Tuning an antibody against a Moraxella CDI immunity protein

The starting design is an antibody Fv, a pair of heavy-chain and light-chain variable domains, set against a CDI immunity protein domain-containing protein from Moraxella. The structures here are computed models, so every effect on binding is a prediction rather than a measurement.

Target: MNTIFNNIDVLDKFSTAKLFFNLVYQDNYFLTVIDYLIDRHGFVSDDIGCVFPDPDSYYEEDHFDGVRFFIGGQELTVSDDEFKNLLYEACEKYNKIHPNYNFFGTEPD

Starting design: VH: QVQLLESGGKLVKPGGSLRLSCAASGFSFSYRNMIWIRQAPGKGLEWISYISINGNRKIYADSLMGRFTISRDNAKNSLYLQMNSLRTEDTAVYYCARLSQPKEEHILGANYIDHWGQGTLVTVSS VL: DIVMTQSPLSLPVTPGEPASISCRSSQSLVDILGLNLLEWYLQKPGQSPQLLIYLASERFSGVPDRFSGSGSGTDFTLKISRVEAEDAGVYYCMQSLRRRFTFGGGTKVEIK

Predicted structure:
Amino acid sequence: MNTIFNNIDVLDKFSTAKLFFNLVYQDNYFLTVIDYLIDRHGFVSDDIGCVFPDPDSYYEEDHFDGVRFFIGGQELTVSDDEFKNLLYEACEKYNKIHPNYNFFGTEPD
Amino acid sequence: QVQLLESGGKLVKPGGSLRLSCAASGFSFSYRNMIWIRQAPGKGLEWISYISINGNRKIYADSLMGRFTISRDNAKNSLYLQMNSLRTEDTAVYYCARLSQPKEEHILGANYIDHWGQGTLVTVSS
Amino acid sequence: DIVMTQSPLSLPVTPGEPASISCRSSQSLVDILGLNLLEWYLQKPGQSPQLLIYLASERFSGVPDRFSGSGSGTDFTLKISRVEAEDAGVYYCMQSLRRRFTFGGGTKVEIK
């Protein structure tokens, strides 16, 4: 079993986001993706991604509030607070499987 | 029109301090990670510092550790560089610069510089 | 830190002739997704640098198609198919694999 969120309920409001983290974990992208998302830098690979708003974009679909996860045609936009909680939870679950990793303090000041 | 305007560069004696500012306009400053880069007269480009959108991650070139502090004020659309214990080798034009942001329709994984400021000259001399 | 080495240091070019600039990195610039995280910048005389190429081969918006980038891993090339007078300046490669960005030493292109 190569997942960090186990037994995702089909009715879970955050199912798309949790599945996104499972997919990047399974593909060995997890550490790279977390490093991007901590700085609110988006990540897109094929038809999966996590992206942030761009109010300067020509395209109106980039003018959203919060943070958007997508997997193919499935989309979920969460609030900034919900995103922060999901990111923290994903990192905690990763640490349960791997030695303690300091996701938020690895760079010099 | 995207614009980054550095200011505060001047002549300073060794051991002195100086604060540079970068005023951003024409884009949503609070949605972009930012950096400082310098160029000594007649020399190449040297990255010196990075700051994330929310200010929680700050990174410095090893040669500058402890002497410079990057900060930003998203409400004022401004980026700052506090420079302490200045040395003659810090003489350079200092640029602020904006990093790219991936979008859903455009596959981008890279964190590259898509816009540079005009630069401000810092001279450190006795 | 990733060391970036450019050659030549100076490149005098006759207008209308091609130019080629080499950039080599001390380690592979391929990220976990297979992207080559290398950029090319041009600093024209008296100006700040401007982006030409990102992801080793992608032209930035508004950059003429006479500019092309190629290469992978540790060995990269910027080509100008027919140099024009406005192409004079110093060209820099940069790695963006790490947020601790590092630049090549620059290649000064001069119009003869």

Residues are numbered sequentially along each chain. Heavy-chain Asn33, Tyr50, Ser52 and Arg57 gather around target Asp39, and both heavy-chain Arg57 and light-chain Arg99 form salt bridges to target Asp35 and Asp39. The long heavy-chain CDR3 loop runs past target Tyr36, His41 and Gly42. Heavy-chain CDR1 reaches target Pro53, Pro55 and Asp56, while light-chain CDR1 rests on target Tyr29, Thr32 and Phe43. Each mutant is built on and compared with the parent, the best design so far.

1. The first mutant changes heavy-chain Tyr50 to Ala, Ser100 to Met and Pro102 to Gln, plus light-chain Ile32 to Met. In order, the old residues hydrogen-bond to target Asp39, graze target His41, lie against target His41 and Gly42, and touch target Tyr29 and Thr32. Is this mutant going to bind worse? Prediction: yes, far worse. No reliable complex emerges. Losing the tyrosine's hydrogen bond may contribute, but the mutations cannot be judged separately.

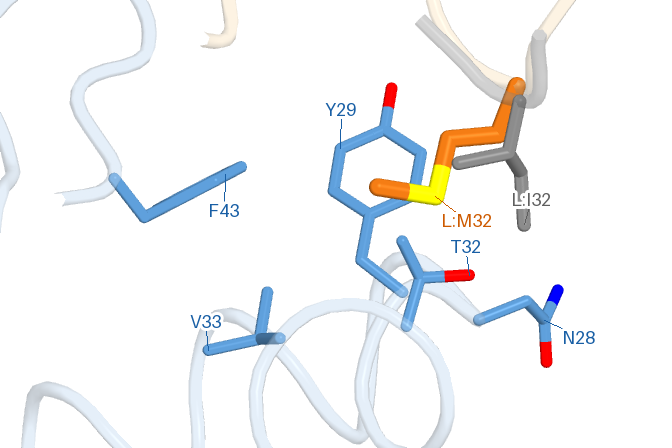
Light-chain Ile32 to Met near target Tyr29, Thr32 and Phe43, with the old side chain gray, the new one orange and target residues blue. Throughout, dashed lines are the polar contacts of just the one model drawn; the text counts only contacts that most of the models share.

2. Next come heavy-chain Arg57 to Val, Pro102 to Ile and Glu105 to Lys, with light-chain Arg99 to Thr. Both arginines pair with target Asp35 and Asp39, the proline meets target His41 and Gly42, and the glutamate sits near target Glu61. Is this positive, negative or null for affinity? Prediction: most likely negative, and strongly so. The binder's placement becomes uncertain, plausibly because neither Val nor Thr can balance the aspartates' charge.

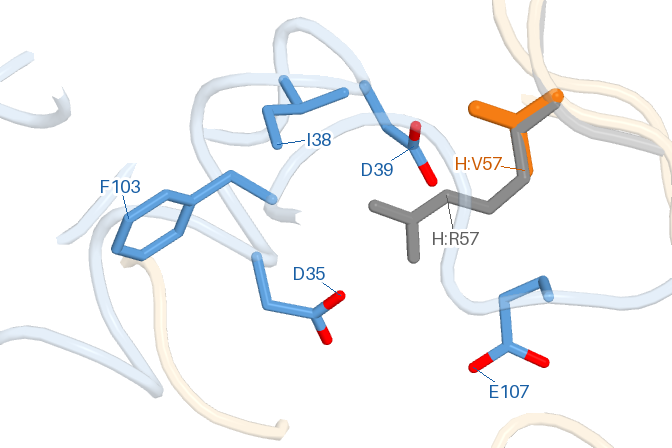
Heavy-chain Arg57 to Val, overlaid on the parent's pose, near target Asp35, Ile38 and Asp39.

3. This mutant takes heavy-chain Ser28 to Asp, Asn54 to Arg and Arg57 to His, and light-chain Ile32 to Leu. The serine hydrogen-bonds to target Asp56, the asparagine brushes target Ile38, the arginine bridges target Asp35 and Asp39, and the isoleucine touches target Tyr29 and Thr32. Does the binder attach better than before? Prediction: no, much less well. The model finds no convincing arrangement. Histidine is a short, mostly neutral substitute for arginine, and the new aspartate could repel target Asp56.

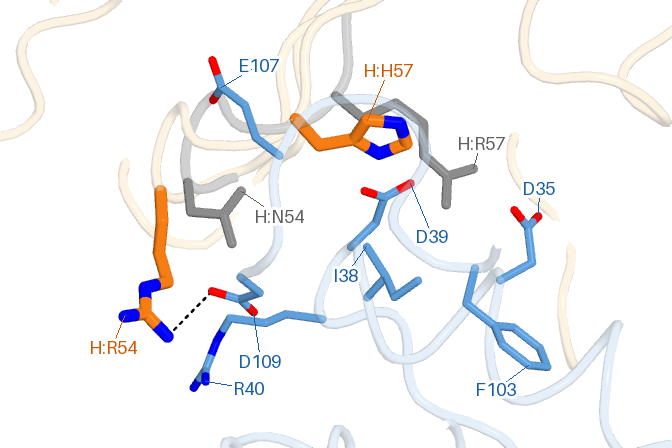
Heavy-chain Arg57 to His and Asn54 to Arg near target Asp35, Ile38, Asp39 and Arg40.

4. Heavy-chain Leu108, in CDR3, has no consistent contact with the target. Is Leu108 to Ile going to weaken binding? Prediction: no, the two bind about equally. The isoleucine settles against target Phe43 and Val44, but this swap between similar hydrophobic side chains brings no evident gain. The parent stays.

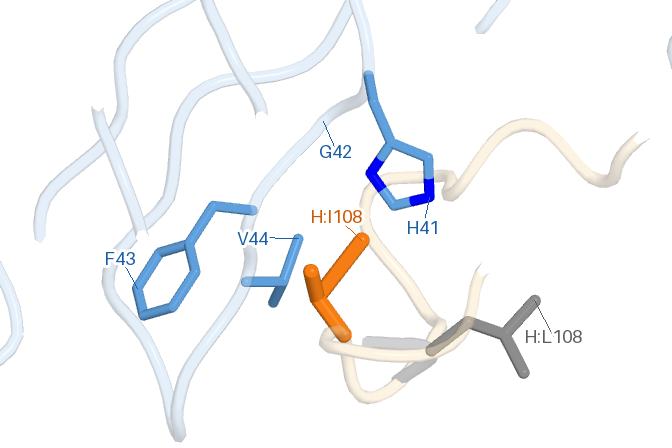
Heavy-chain Leu108 to Ile beside target Phe43 and Val44.

5. Here the heavy-chain mutations are Tyr31 to Trp, Lys58 to Asn, Lys103 to Thr and Ile107 to Leu. Tyr31 lies against target Pro53 and Pro55, Lys103 forms a salt bridge with target Asp54, and the other two have no regular partner. How does the set rate for affinity? Prediction: negative, most likely. Tryptophan keeps the proline contacts, but threonine only skims the target, and heavy-chain Ser28 loses touch with target Pro55. The missing salt bridge is one possible cause.

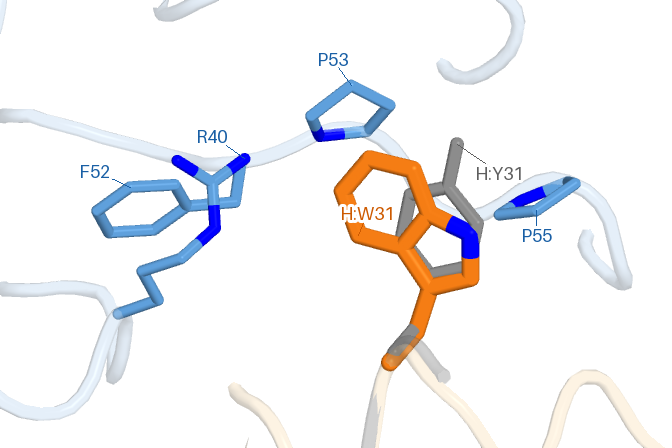
Heavy-chain Tyr31 to Trp beside target Pro53 and Pro55.

6. Now take heavy-chain Ser28 to Asp, Tyr50 to Trp, Pro102 to Arg and Ile107 to Leu. Ser28 hydrogen-bonds to target Asp56 and Tyr50 to target Asp39, while Pro102 meets target His41 and Gly42, and Ile107 has no lasting contact. Can you say whether attachment improves? Prediction: no, it is far poorer. There is no trustworthy complex to inspect. Tryptophan lacks tyrosine's hydroxyl, and removing proline may loosen the loop, but neither effect is isolated.

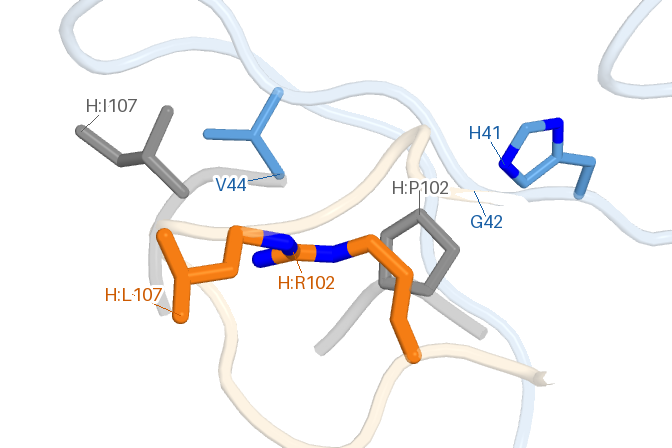
Heavy-chain Pro102 to Arg and Ile107 to Leu near target His41, Gly42 and Val44.

7. Heavy-chain Tyr50 leans on target Asp39 and hydrogen-bonds to it. Will Tyr50 to Asn, on its own, bind worse? Prediction: yes, worse. The asparagine makes no dependable contact. It can donate hydrogen bonds, but is probably too short to reach the aspartate from here.

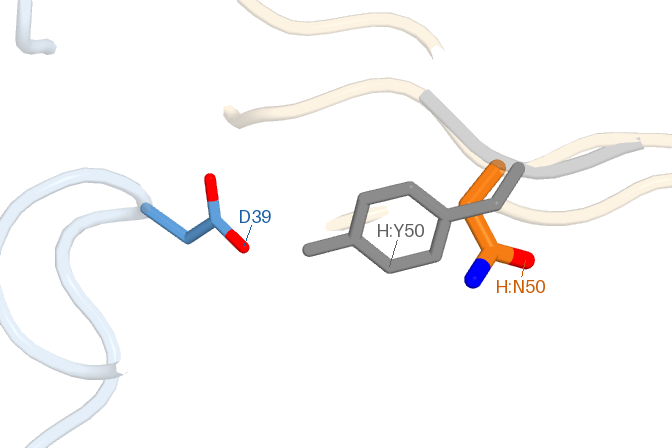
Heavy-chain Tyr50 to Asn with target Asp39.

8. This mutant combines heavy-chain Tyr31 to Ser, Asn33 to Asp, Arg57 to Ser and Ser100 to Asp. In order, the originals cover target Pro53 and Pro55, hydrogen-bond to the backbone of target Asp39, pair with target Asp35 and Asp39, and graze target His41. Positive, negative or null for affinity? Prediction: most likely strongly negative. The docking is no longer credible. Removing a positive charge and adding negative ones probably suits this acidic surface poorly.

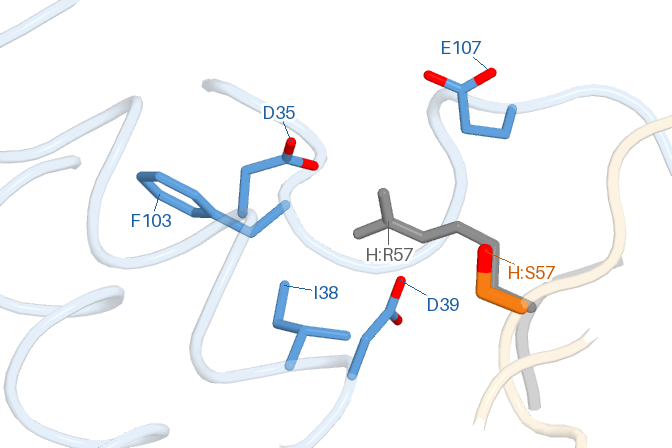
Heavy-chain Arg57 to Ser, overlaid on the parent's pose, near target Asp35 and Asp39.

9. Consider heavy-chain Ser28 to Lys, Arg57 to Ile and Ile59 to Tyr. The serine touches target Pro55 and Asp56, the arginine bridges target Asp35 and Asp39, and the isoleucine rests on target Glu107. Does the binder hold on better afterward? Prediction: no, far less well. Its position cannot be modelled with confidence. Every mutant lacking heavy-chain Arg57 has gone this way, which suggests its salt bridges matter, though other mutations always accompany the loss.

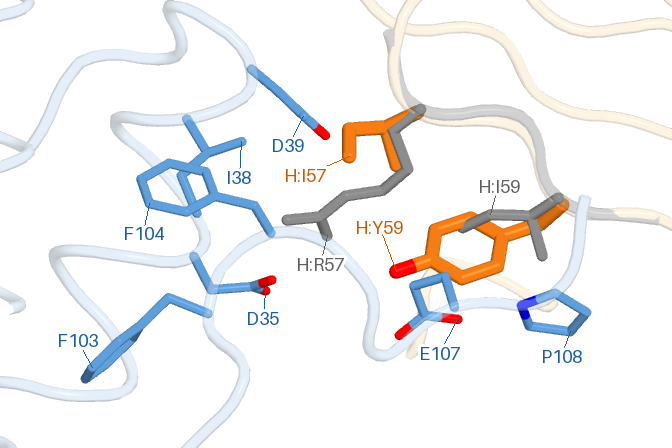
Heavy-chain Arg57 to Ile and Ile59 to Tyr, overlaid on the parent's pose, near target Asp35, Asp39 and Glu107.

10. Heavy-chain Tyr31 to Ala and Ser52 to Ala arrive with light-chain Arg99 to His. The tyrosine covers target Pro53 and Pro55, the serine touches target Asp39, and the arginine pairs with target Asp35 and Asp39. Is this mutant going to bind worse? Prediction: yes, worse. Heavy-chain Ala52 keeps its contact, but Ala31 loses the prolines. The histidine hydrogen-bonds to target Asp35 and touches target Tyr36, without forming salt bridges. Lost ring packing and lost charge could both contribute.

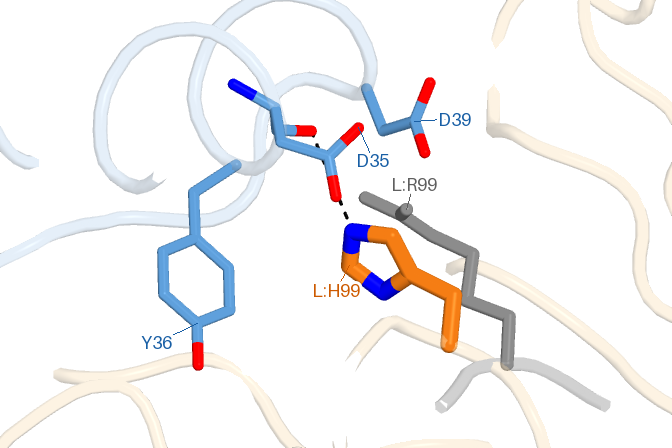
Light-chain Arg99 to His beside target Asp35, Tyr36 and Asp39.

11. Heavy-chain Asn111 sits against target His41. How would you rate Asn111 to Asp for affinity? Prediction: negative, most likely. The aspartate gains a hydrogen bond to that histidine, so the contacts alone do not explain the result. Perhaps stripping water from a charged group near an acidic surface costs more than the bond returns.

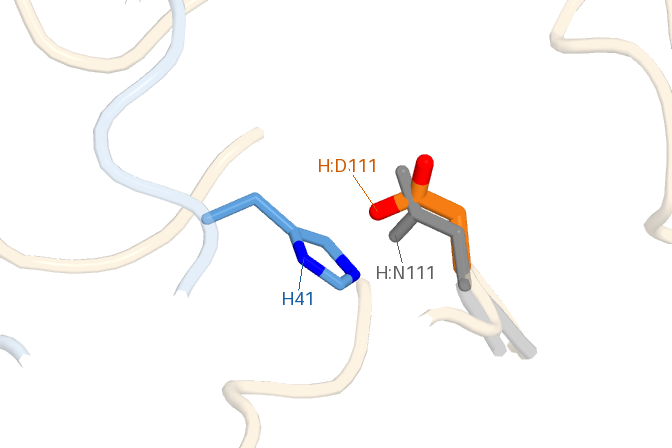
Heavy-chain Asn111 to Asp beside target His41.

12. Light-chain Ile32 nestles against target Tyr29 and Thr32. After Ile32 to Val, does the binder attach better? Prediction: yes, it attaches better. Valine touches the same residues with one carbon fewer. It may fit more comfortably, though the contacts reveal no clear reason. This mutant becomes the parent.

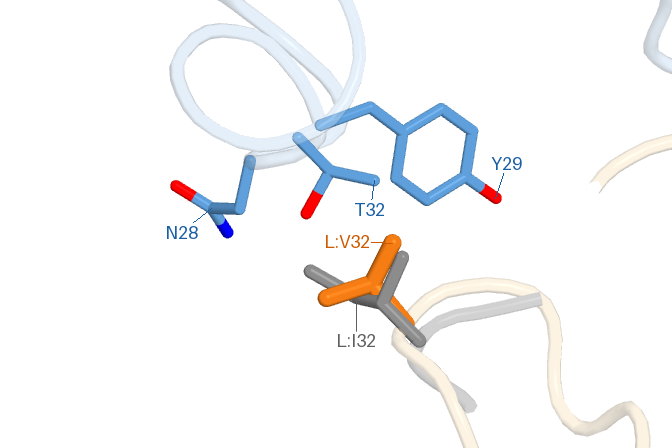
Light-chain Ile32 to Val near target Asn28, Tyr29 and Thr32.

13. Next are heavy-chain Glu104 to Ile and Leu108 to Val, with light-chain Leu33 to Phe and Arg99 to Gly. The glutamate pairs with target Arg68 and touches target Phe70, close to acidic target Asp62 and Glu75. The heavy-chain leucine grazes target Phe43 and Val44, the light-chain leucine meets target Tyr29 and Phe43, and the arginine bridges target Asp35 and Asp39. Will binding be worse? Prediction: yes, far worse. No dependable structure results. Losing the arginine is a reasonable suspect, but any of the mutations could be involved.

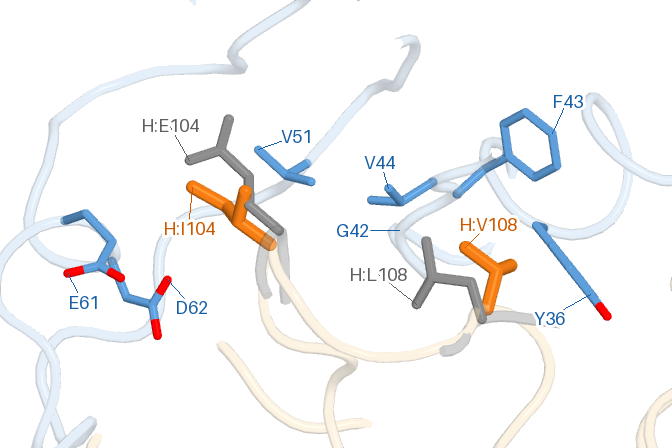
Heavy-chain Glu104 to Ile and Leu108 to Val near target Phe43, Val44, Glu61 and Asp62.

14. This mutant carries heavy-chain Leu108 to Ile, Gly109 to Ser and Asn111 to Tyr. The leucine brushes target Phe43 and Val44, the glycine's backbone hydrogen-bonds to target Tyr36, and the asparagine touches target His41. Is the effect on affinity positive, negative or null? Prediction: positive, most likely. Serine keeps the backbone bond, adds hydrogen bonds to target His41 and the backbone of target Val44, and nestles against target Tyr36 and Phe43. Tyrosine spans target Tyr36 and His41, and heavy-chain Glu105 now touches target Tyr59. The isoleucine has no persistent contact and made little difference alone, so the added polar bonds and ring packing are the likelier contributors. All three mutations enter the parent.

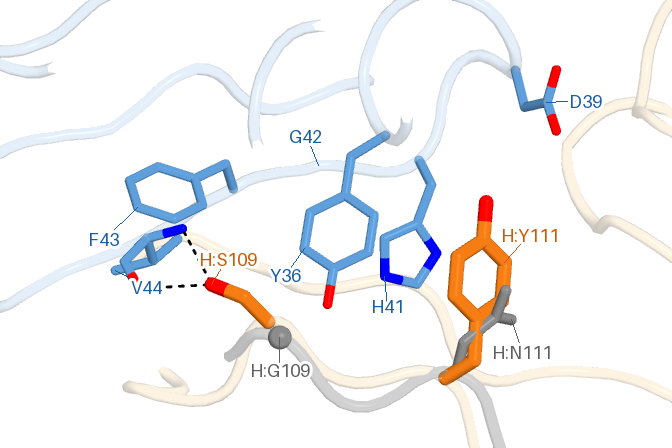
Heavy-chain Gly109 to Ser and Asn111 to Tyr near target Tyr36, His41, Phe43 and Val44.

15. Now come heavy-chain Ser52 to Asn, Asn54 to Asp, Glu104 to Lys and Ala110 to Gly. Ser52 touches target Asp39, and Asn54 skims target Ile38. Glu104 pairs with target Arg68 near target Phe70 and Glu75, and Ala110 lightly meets target Tyr36 and His41. Could you say whether the binder attaches better? Prediction: yes, better. The binder shifts on the target. Heavy-chain Asn52 hydrogen-bonds to target Asp39, and the glycine's backbone bonds to target Tyr36 and His41. The new aspartate just reaches target Arg40, and the lysine has no fixed partner. Some contacts go, including heavy-chain Ser100's backbone bond to target His41. The new hydrogen bonds may explain the gain, but no mutation is isolated, and all four are carried forward.

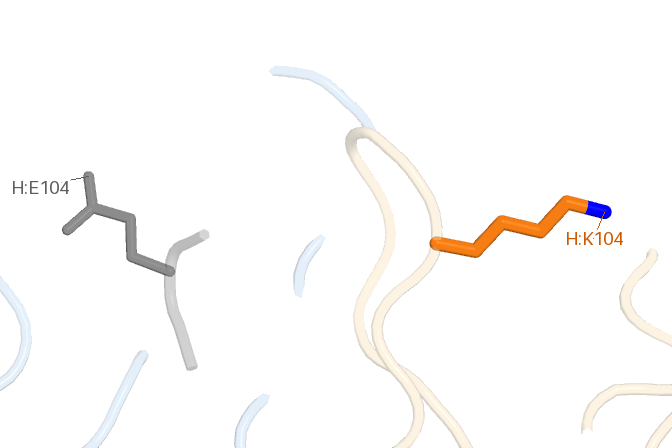
Heavy-chain Glu104 to Lys, with the parent overlaid on the new pose and no target residue near enough to draw.

16. Heavy-chain Gly110 hydrogen-bonds through its backbone to target Tyr36 and His41. Is Gly110 to Asp going to bind worse? Prediction: yes, far worse. The binder moves and those bonds vanish. Heavy-chain Asp54 gains a salt bridge to target Arg40, but heavy-chain Asn33 loses its hydrogen bond to target Asp39. Since alanine was accommodated earlier, the trouble is probably aspartate's extra bulk or charge where the loop approaches closely.

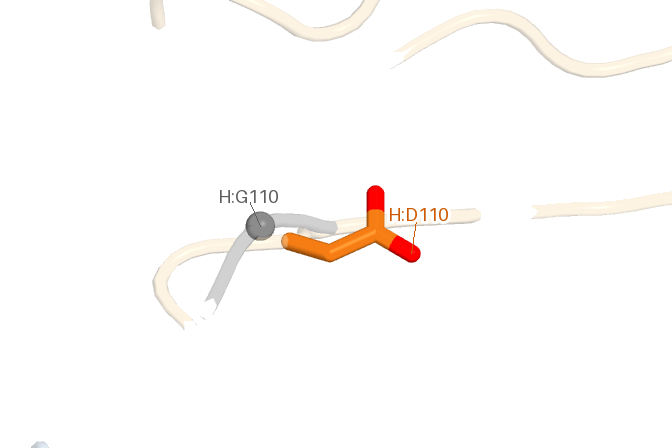
Heavy-chain Gly110 to Asp, with the parent overlaid on the new pose and no target residue near enough to draw.

The best design is mutant 15, predicted to bind far better than the start, with a confidently modelled interface. It carries light-chain Val32 and heavy-chain Asn52, Asp54, Lys104, Ile108, Ser109, Gly110 and Tyr111.

Final design: VH: QVQLLESGGKLVKPGGSLRLSCAASGFSFSYRNMIWIRQAPGKGLEWISYINIDGNRKIYADSLMGRFTISRDNAKNSLYLQMNSLRTEDTAVYYCARLSQPKKEHIISGYYIDHWGQGTLVTVSS VL: DIVMTQSPLSLPVTPGEPASISCRSSQSLVDVLGLNLLEWYLQKPGQSPQLLIYLASERFSGVPDRFSGSGSGTDFTLKISRVEAEDAGVYYCMQSLRRRFTFGGGTKVEIK

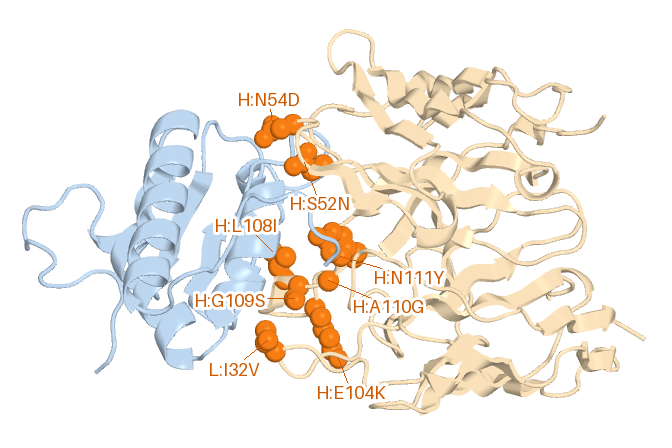
The final complex, with the target pale blue, the binder pale orange and side chains that differ from the start as orange spheres.

Against target Asp35 and Asp39, the predictions favor positive charges and hydrogen-bond donors with enough reach: heavy-chain Arg57 and light-chain Arg99, supported by heavy-chain Asn33, Tyr50 and Asn52. At target Tyr36 and His41, they favor small residues at heavy-chain 109 and 110 followed by an aromatic ring at 111, though these arrived in combinations. Nearby, heavy-chain His106 and Ile108 make backbone hydrogen bonds with target Asp46 and Val44.

At the edges, the favored design keeps heavy-chain Tyr31 over target Pro53 and Pro55, and heavy-chain Ser28 bonded to target Asp56. Target Tyr29 and Thr32 appear to prefer a compact hydrophobic partner such as light-chain Val32. The predictions argue against shortening heavy-chain Tyr50, giving up either arginine, or placing aspartate at heavy-chain 110 or 111.